# Editing a minibinder against a TfoX/Sxy family protein

The target was a TfoX/Sxy family protein from the Terrabacteria group, possibly a single domain of it.

Target sequence: MAYDELLAKRVQKTLAACGLEFIERKMFGGIAFMLNGNMCCGIIQDELVLRVGRETAREMIQDDHIRTMDFTGRPMHGFVMVEAEALMNNNSLFEWLEPAISFASSLPPK

Starting binder sequence: RRRLRRFRERARARAPDGTLVVQDIRVRYDRRRRRYRARVRYRHVRGGRRSRYKTARFTFRSKSPSRRAIVERVVNIFMFFLMLAAFDGESFFQ

The predicted pose of the binder on its target:
């Protein structure tokens, strides 16, 4: 399995509870959740991927359970990955998703 | 002391914008941060044209030290972001 299906159901339920329309895109390696054509969040195996924007990502990486990536010599500003341990230690998935929902909602529809 | 793992994986995968060729995957364990560091060298082949080699770098954790588990996680992370960029253009890399 490229992604944890139970975690995916938690994300689906959280987005639906916020009244959001989203599209799922299955990817090699995981699943992505799109709001109005813009990537909001995703799942790779047991980790949560969040698109939160450069400034918010800079703040979030202070947490040791959050990582960034460098792709083709360019840092992927605005994306963070949240480790499974952090997801198990938190009671609210919404608190993790909220910055990503906010960022994706701020973008023009695609 | 250090889990220095280097292995060569070659693969071809169909992507929305062509074929992806992975030249090699190198992985080492960063004991201080308790994470693996991956380096993936790759290129695209589009309409018979080959791009220059590019590099992706990222970190991850794995509960299993086995090569199979490590390679699987590297491939999943790498392919996820490559396919995402293809769907949404290259704006993610800024």
């Amino acid at each position: 399995m490229a992604y944890d299906e139970l975690l995916a159901k938690r994300v689906q339920k959280t987005l639906a509870a916020c009244g959001l329309e989203f599209i799922e895109r299955k990817m090699f390696g995981g699943i992505a959740f799109m709001l109005n054509g813009n990537m909001c969040c995703g799942i790779i195996q047991d980790e949560l991927v969040l698109r939160v924007g450069r400034e918010t990502a800079r703040e979030m990486i202070q947490d040791d359970h959050i990582r960034t990536m460098d792709f083709t010599g360019r840092p992927m500003h605005g994306f963070v990955m949240v480790e499974a341990e952090a997801l198990m230690n938190n009671n609210s998935l919404f608190e993790w998703l909220e910055p990503a929902i906010s960022f994706a909602s701020s973008l023009p529809p695609k | 002391r250090r889990r220095l793992r280097r292995f060569r994986e070659r693969a071809r995968a169909r992507a929305p914008d062509g074929t992806l060729v992975v030249q090699d995957i190198r992985v080492r364990y960063d004991r201080r941060r308790r994470r693996y560091r991956a380096r993936v060298r790759y290129r695209h082949v589009r309409g018979g044209r080959r791009s220059r080699y590019k590099t992706a770098r990222f970190t991850f954790r794995s509960k299993s030290p086995s090569r199979r588990a490590i390679v699987e996680r590297v491939v999943n992370i790498f392919m996820f972001f490559l396919m995402l960029a293809a769907f949404d253009g290259e704006s993610f890399f800024q």

All structures and binding outcomes here were computed, and none was checked by experiment.

## 1. I77W and F93L

The first mutant changed I to W at position 77, in the binder's helix, and F to L at position 93, in its C-terminal loop. I77 had rested against target I44 and M69, and F93 against target F71 and M76.

Predicted binding was reduced, so the starting design remained the parent. Both new residues kept the old contacts, and W77 also reached target M81. However, binder F80 lost its backbone hydrogen bond to target F28, and binder F81 left target V49. The bulky tryptophan may have crowded these neighbors, although neither edit was tested alone.

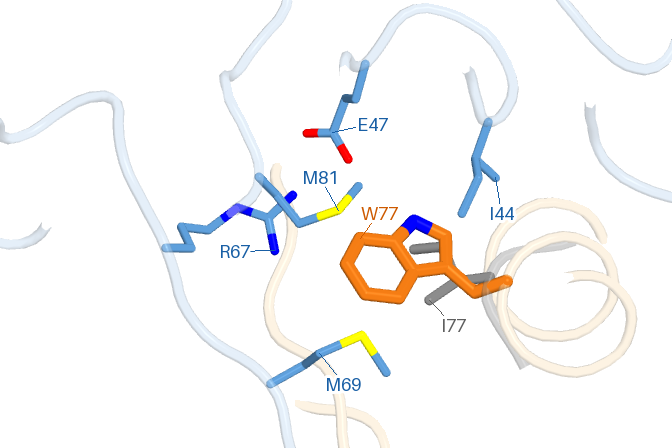
I77W near target I44, M69 and M81, with the old side chain in gray, the new one in orange and target residues in blue. These views use one predicted model apiece and draw its polar contacts as dashes; the text goes by what most predictions agree on, which may be fewer bonds.

## 2. F58Y and R61E

This mutant combined F to Y at position 58, in the fourth strand, with R to E at position 61, in the following loop. F58 had contacted target M69, while R61 had formed salt bridges with target E83 and E85.

The pair was predicted to be deleterious and was dropped. Y58 lay against target F71 instead, and E61 paired with target R67. Placing a negative charge near two glutamates was a plausible cause, but the tyrosine could also have contributed.

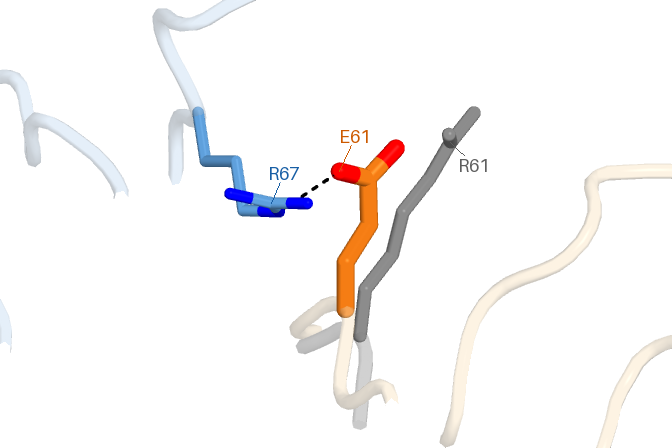
R61E and target R67, with the old binder superposed on the new pose.

## 3. L84M and Q94M

The edits were L to M at position 84, in the helix, and Q to M at position 94, the C-terminus. L84 had sat against target M27, M39 and F79; Q94 had only grazed target R54, P75 and H77.

Predicted binding was unchanged, and the parent was retained. M84 exchanged target M27 for V49 while keeping its other partners, and M94 made no lasting contact. Methionine probably supplied nonpolar bulk much like that of leucine.

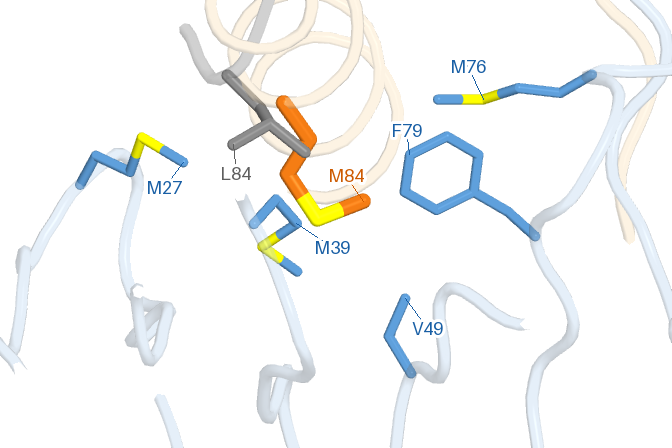
L84M among target M27, M39, V49, M76 and F79.

## 4. R57M and F93W

Here R to M at position 57, in the fourth strand, accompanied F to W at position 93. R57 had been hydrogen-bonded to target D70, backbone to backbone, and F93 had touched target F71 and M76.

Together the edits were predicted to be neutral, and neither was kept. M57 preserved the hydrogen bond, which needed no particular side chain. W93 had no persistent partner, hinting that the contacts of F93 were dispensable.

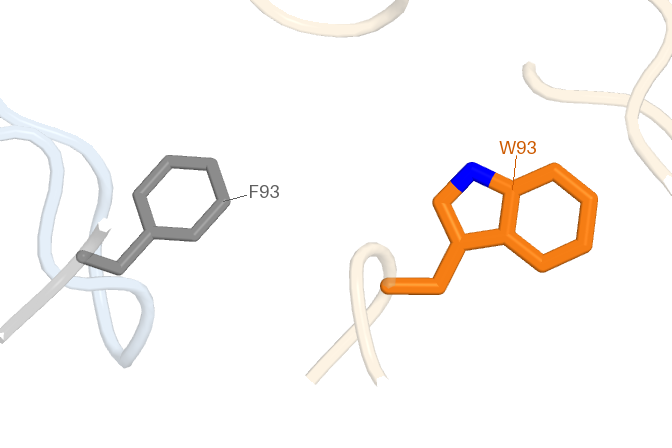
F93W with the old binder superposed on the new pose, and no target residue near enough to draw.

## 5. F58W

The single edit was F to W at position 58, where the strand's phenylalanine had leaned on target M69.

Predicted binding stayed about the same, as did the parent. W58 also leaned on M69, so the larger ring apparently fitted without gaining anything useful.

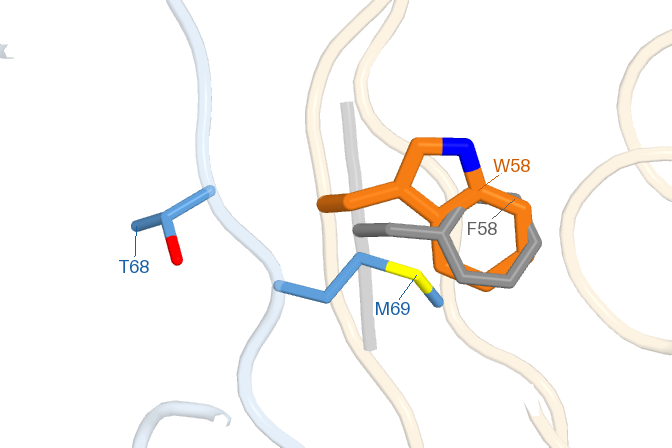
F58W beside target T68 and M69.

## 6. F80M and D88R

Two helix residues were edited: F to M at position 80 and D to R at position 88. F80 had nestled among target M27, G30, I31, A32, M39, I44 and V49, with a backbone hydrogen bond to F28. D88 had formed salt bridges with target R51 and K110.

Predicted binding was much weaker, and the mutant was discarded. The binder shifted, leaving M80 against target I44, V49, M69 and M81, and R88 against target F79 without the salt bridges. Losing the pocket-filling ring and bringing a positive charge toward basic residues could each have done harm.

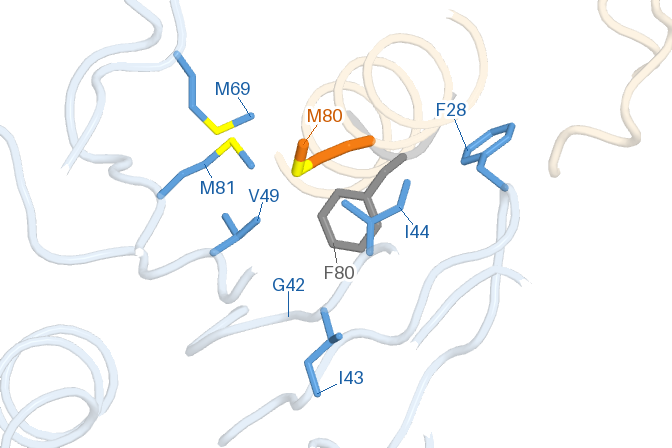
F80M with target residues including F28, I44, V49, M69 and M81.

## 7. R73Q

This mutant changed R to Q at position 73 of the helix. The arginine had lain against target Q45, hydrogen-bonded to it and formed a salt bridge with target D46.

The edit was predicted to be neutral and was not adopted. Q73 kept the hydrogen bond but lost the salt bridge, while binder R35 traded target D64 and E83 for E47. These polar contacts seemed able to rearrange at little cost.

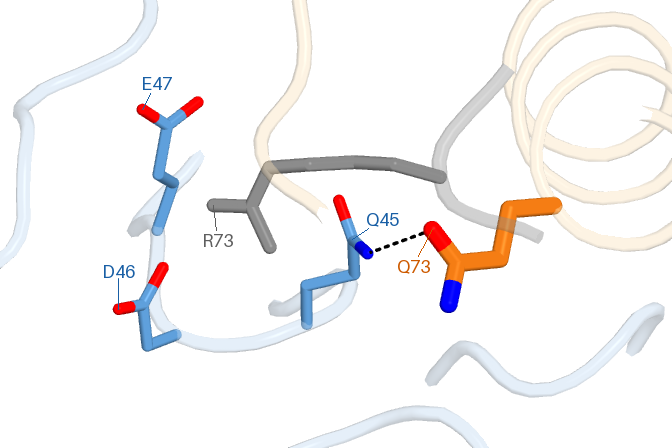
R73Q next to target Q45, D46 and E47.

## 8. R57N

The edit was R to N at position 57, whose backbone had paired with that of target D70.

With predicted binding unchanged, the parent stayed. N57 made the same backbone hydrogen bond as arginine and methionine had, suggesting that the position contributed mainly through its main chain.

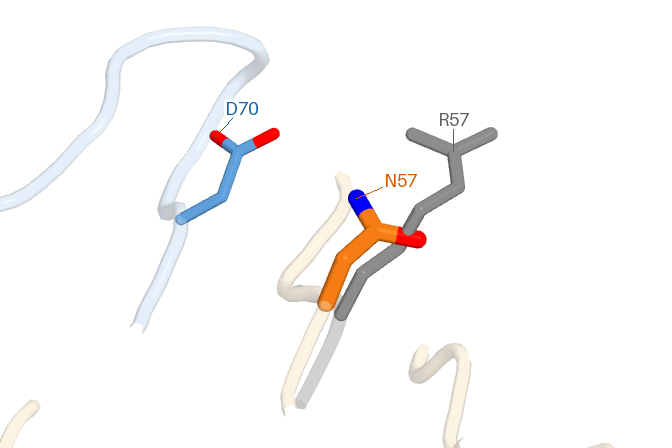
R57N opposite target D70.

## 9. F60L and L84E

This mutant paired F to L at position 60, in the fourth strand, with L to E at position 84. F60 had only brushed target R67, whereas L84 had covered the nonpolar target residues M27, M39 and F79.

Predicted binding was weaker, and both edits were set aside. L60 brushed target T68, and E84 kept M39 and formed a salt bridge with target R25. The binder moved and its strand pairing slipped, so that binder R57 bonded to target T72 and binder T59 to target D70. A charge on a hydrophobic patch was the likelier cause, given that methionine had been tolerated there, but the two edits were not separated.

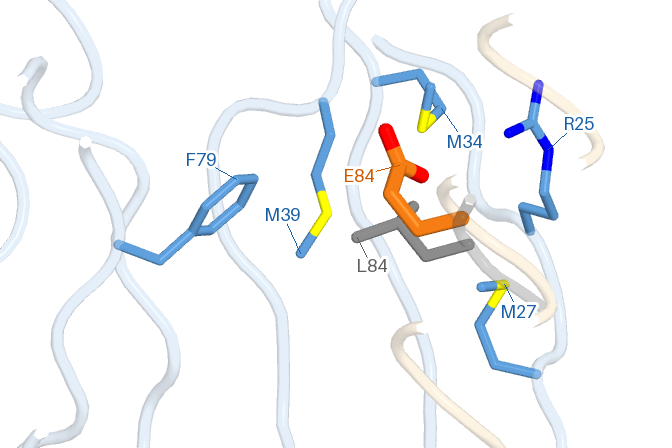
L84E amid target R25, M27, M34, M39 and F79.

## 10. F80A

The edit F to A at position 80 removed the ring that had occupied the pocket around target M27, G30, I31 and I44.

On its own, this was predicted to be strongly deleterious, and it was not carried forward. The binder shifted, A80 touched only target M81, and binder R73 lost target Q45. A methyl group presumably could not fill the pocket or hold the helix in place.

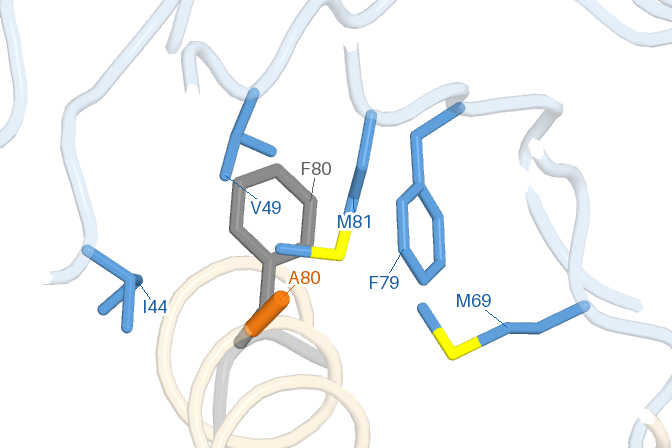
F80A near target I44, V49, M69, F79 and M81, with the old binder superposed on the new pose.

## 11. F93E

This mutant carried F to E at position 93, replacing the loop residue that had touched target F71 and M76.

Predicted binding was essentially unchanged, and the parent was kept. E93 made no stable contact. That so different a residue was tolerated suggested F93 had added little to the interface.

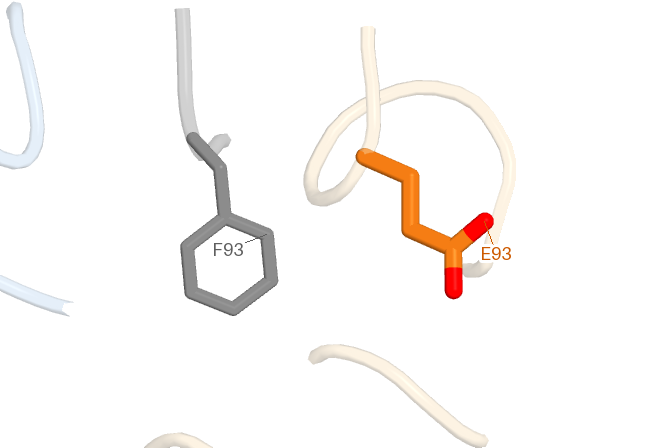
F93E with the old binder superposed on the new pose, and no target residue within drawing range.

## 12. F80L

The edit was F to L at position 80, the helix residue seated between target M27, I31, I44 and their neighbors.

Predicted binding was sharply reduced, and the edit was rejected. The complex could not be modelled reliably, so no new contacts could be assigned. Taken with methionine and alanine, leucine suggested that being nonpolar was not enough, and that the pocket needed the size or flat shape of the ring.

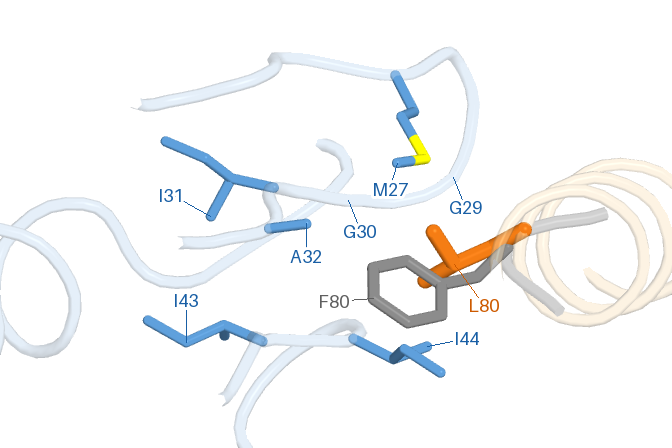
F80L with target residues including M27, G30, I31, A32 and I44.

## 13. T55V and F80L

Here T to V at position 55, in the fourth strand, was combined with F to L at position 80. T55 had shared a backbone hydrogen bond with target T72, and F80 had filled the pocket beside target M27 and I44.

Predicted binding was far weaker than for the parent, which was retained. The binder's placement was again uncertain. The leucine alone had been enough to cause this, so the mutant showed only that valine did not rescue it.

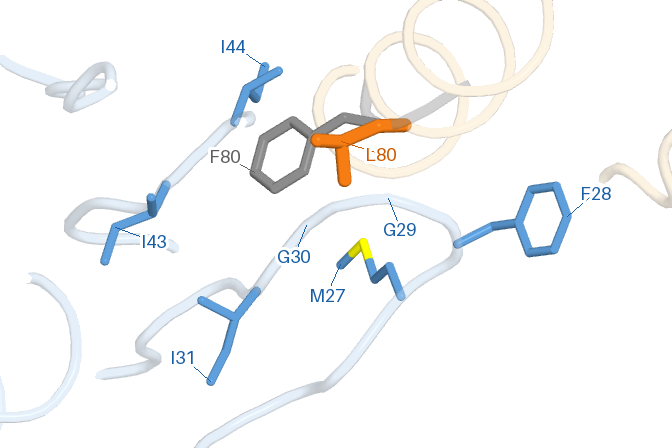
F80L in the double mutant, with target residues including M27, F28, I31 and I44.

## 14. A13V and A85L

The edits were A to V at position 13, in the first strand, and A to L at position 85, in the helix. Neither alanine had been in consistent contact with the target.

Predicted binding was improved, and this mutant became the parent. V13 reached target F28, as did binder P16 and N76, while L85 settled against target F71 and M76. The larger side chains probably covered hydrophobic surface that the alanines could not reach. Whether one edit or both produced the gain was unresolved.

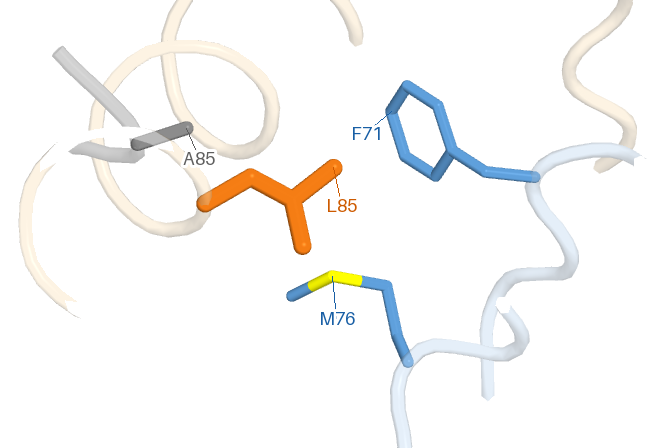
A85L alongside target F71 and M76.

## 15. I77T

This mutant changed I to T at position 77. In the new parent, that helix residue had only lightly touched target I44 and M69.

The edit was predicted to be beneficial and joined V13 and L85 in the parent. T77 touched the same residues just as lightly, so the contacts did not explain the gain. A preference for less bulk would fit the earlier tryptophan result, but remained a guess.

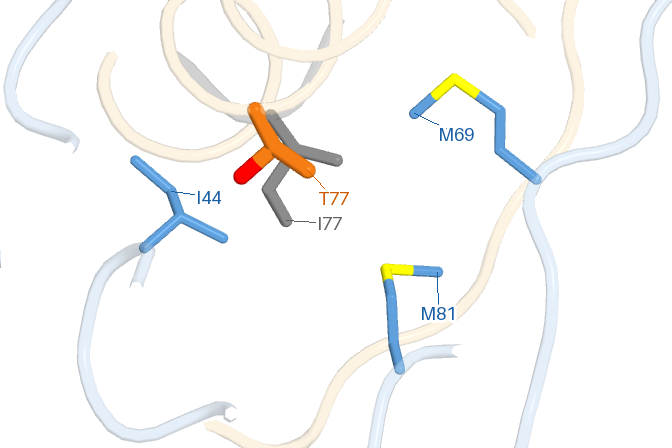
I77T near target I44, M69 and M81.

## 16. F87L

The edit was F to L at position 87 of the helix. F87 had lain across target R25, M27 and M34, with a backbone hydrogen bond involving target K110.

Predicted binding held level, and the edit was not taken up. L87 lost R25 but kept both methionines and the hydrogen bond. Unlike position 80, this site appeared to accept an aliphatic side chain.

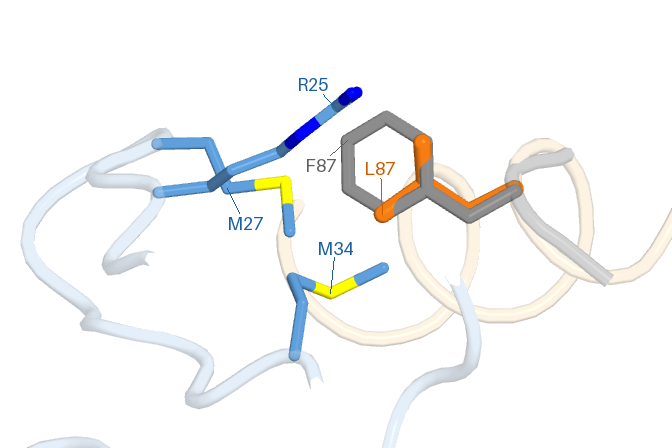
F87L facing target R25, M27 and M34.

## 17. F58W

The edit F to W at position 58 was repeated in the updated parent, where F58 had still rested on target M69.

It was again predicted to be neutral and was left out. W58 added a contact with target M81, but binder T59 no longer lay against target R67, nor binder F81 against target F79. Gains and losses may have cancelled.

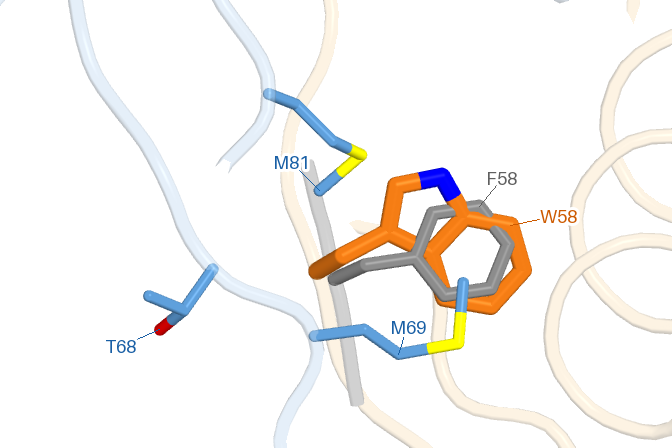
F58W with target T68, M69 and M81.

## 18. A86V

This mutant changed A to V at position 86, a helix residue that had made no regular contact with the target.

Predicted binding was unchanged, so the parent stood. V86 found no partner either, and binder L82 lost its contact with target F71. The added bulk probably had no target surface within reach.

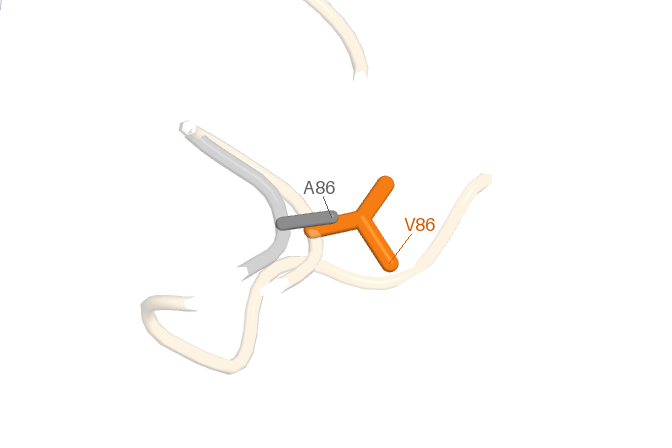
A86V, with no target residue close enough to be shown.

## The final design and what the target wants

The best design carried A to V at position 13, I to T at position 77 and A to L at position 85. Its interface was modelled with confidence, and its predicted binding was much stronger than that of the starting design.

Final binder sequence: RRRLRRFRERARVRAPDGTLVVQDIRVRYDRRRRRYRARVRYRHVRGGRRSRYKTARFTFRSKSPSRRAIVERVVNTFMFFLMLLAFDGESFFQ

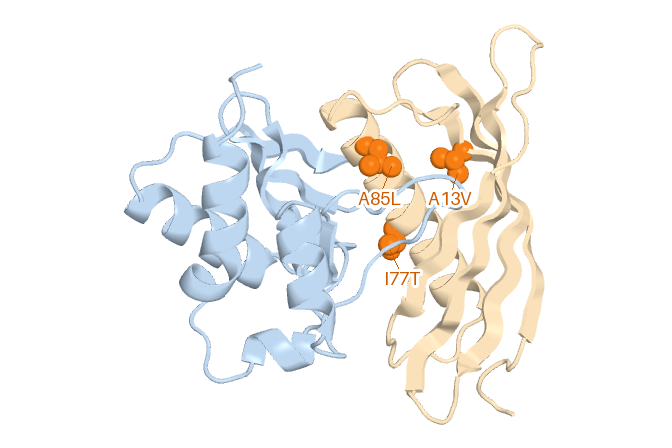
The final complex, with the target in pale blue, the binder in pale orange and side chains that differ from the start as orange spheres.

The predictions favored a hydrophobic helix face anchored by binder F80, which finally sat against target M27, G30, I31 and I44. Every replacement tried there was strongly deleterious. Binder F81, never edited, lay on target V49, M69, F79 and M81. Nonpolar residues suited the nearby positions: leucine or methionine at 84, and phenylalanine or leucine at 87. The models also favored threonine over isoleucine at 77, and the combination of V13 against target F28 with L85 against target F71, H77 and F79.

The binder's fourth strand paired with target D70 and T72 through the backbones of positions 57 and 55. Varied side chains were tolerated at 57, and phenylalanine or tryptophan at 58. Complementary charges completed the interface, with binder R61 facing target E83 and E85, and binder D88 facing target R51. Positions 73, 86 and 93 made little predicted difference with the residues tried.

Above all, the predictions argued against removing the ring at 80. They also cautioned against tryptophan at 77, a negative charge at 84 and charge reversals at 61 or 88, though each of these was seen only alongside a second edit.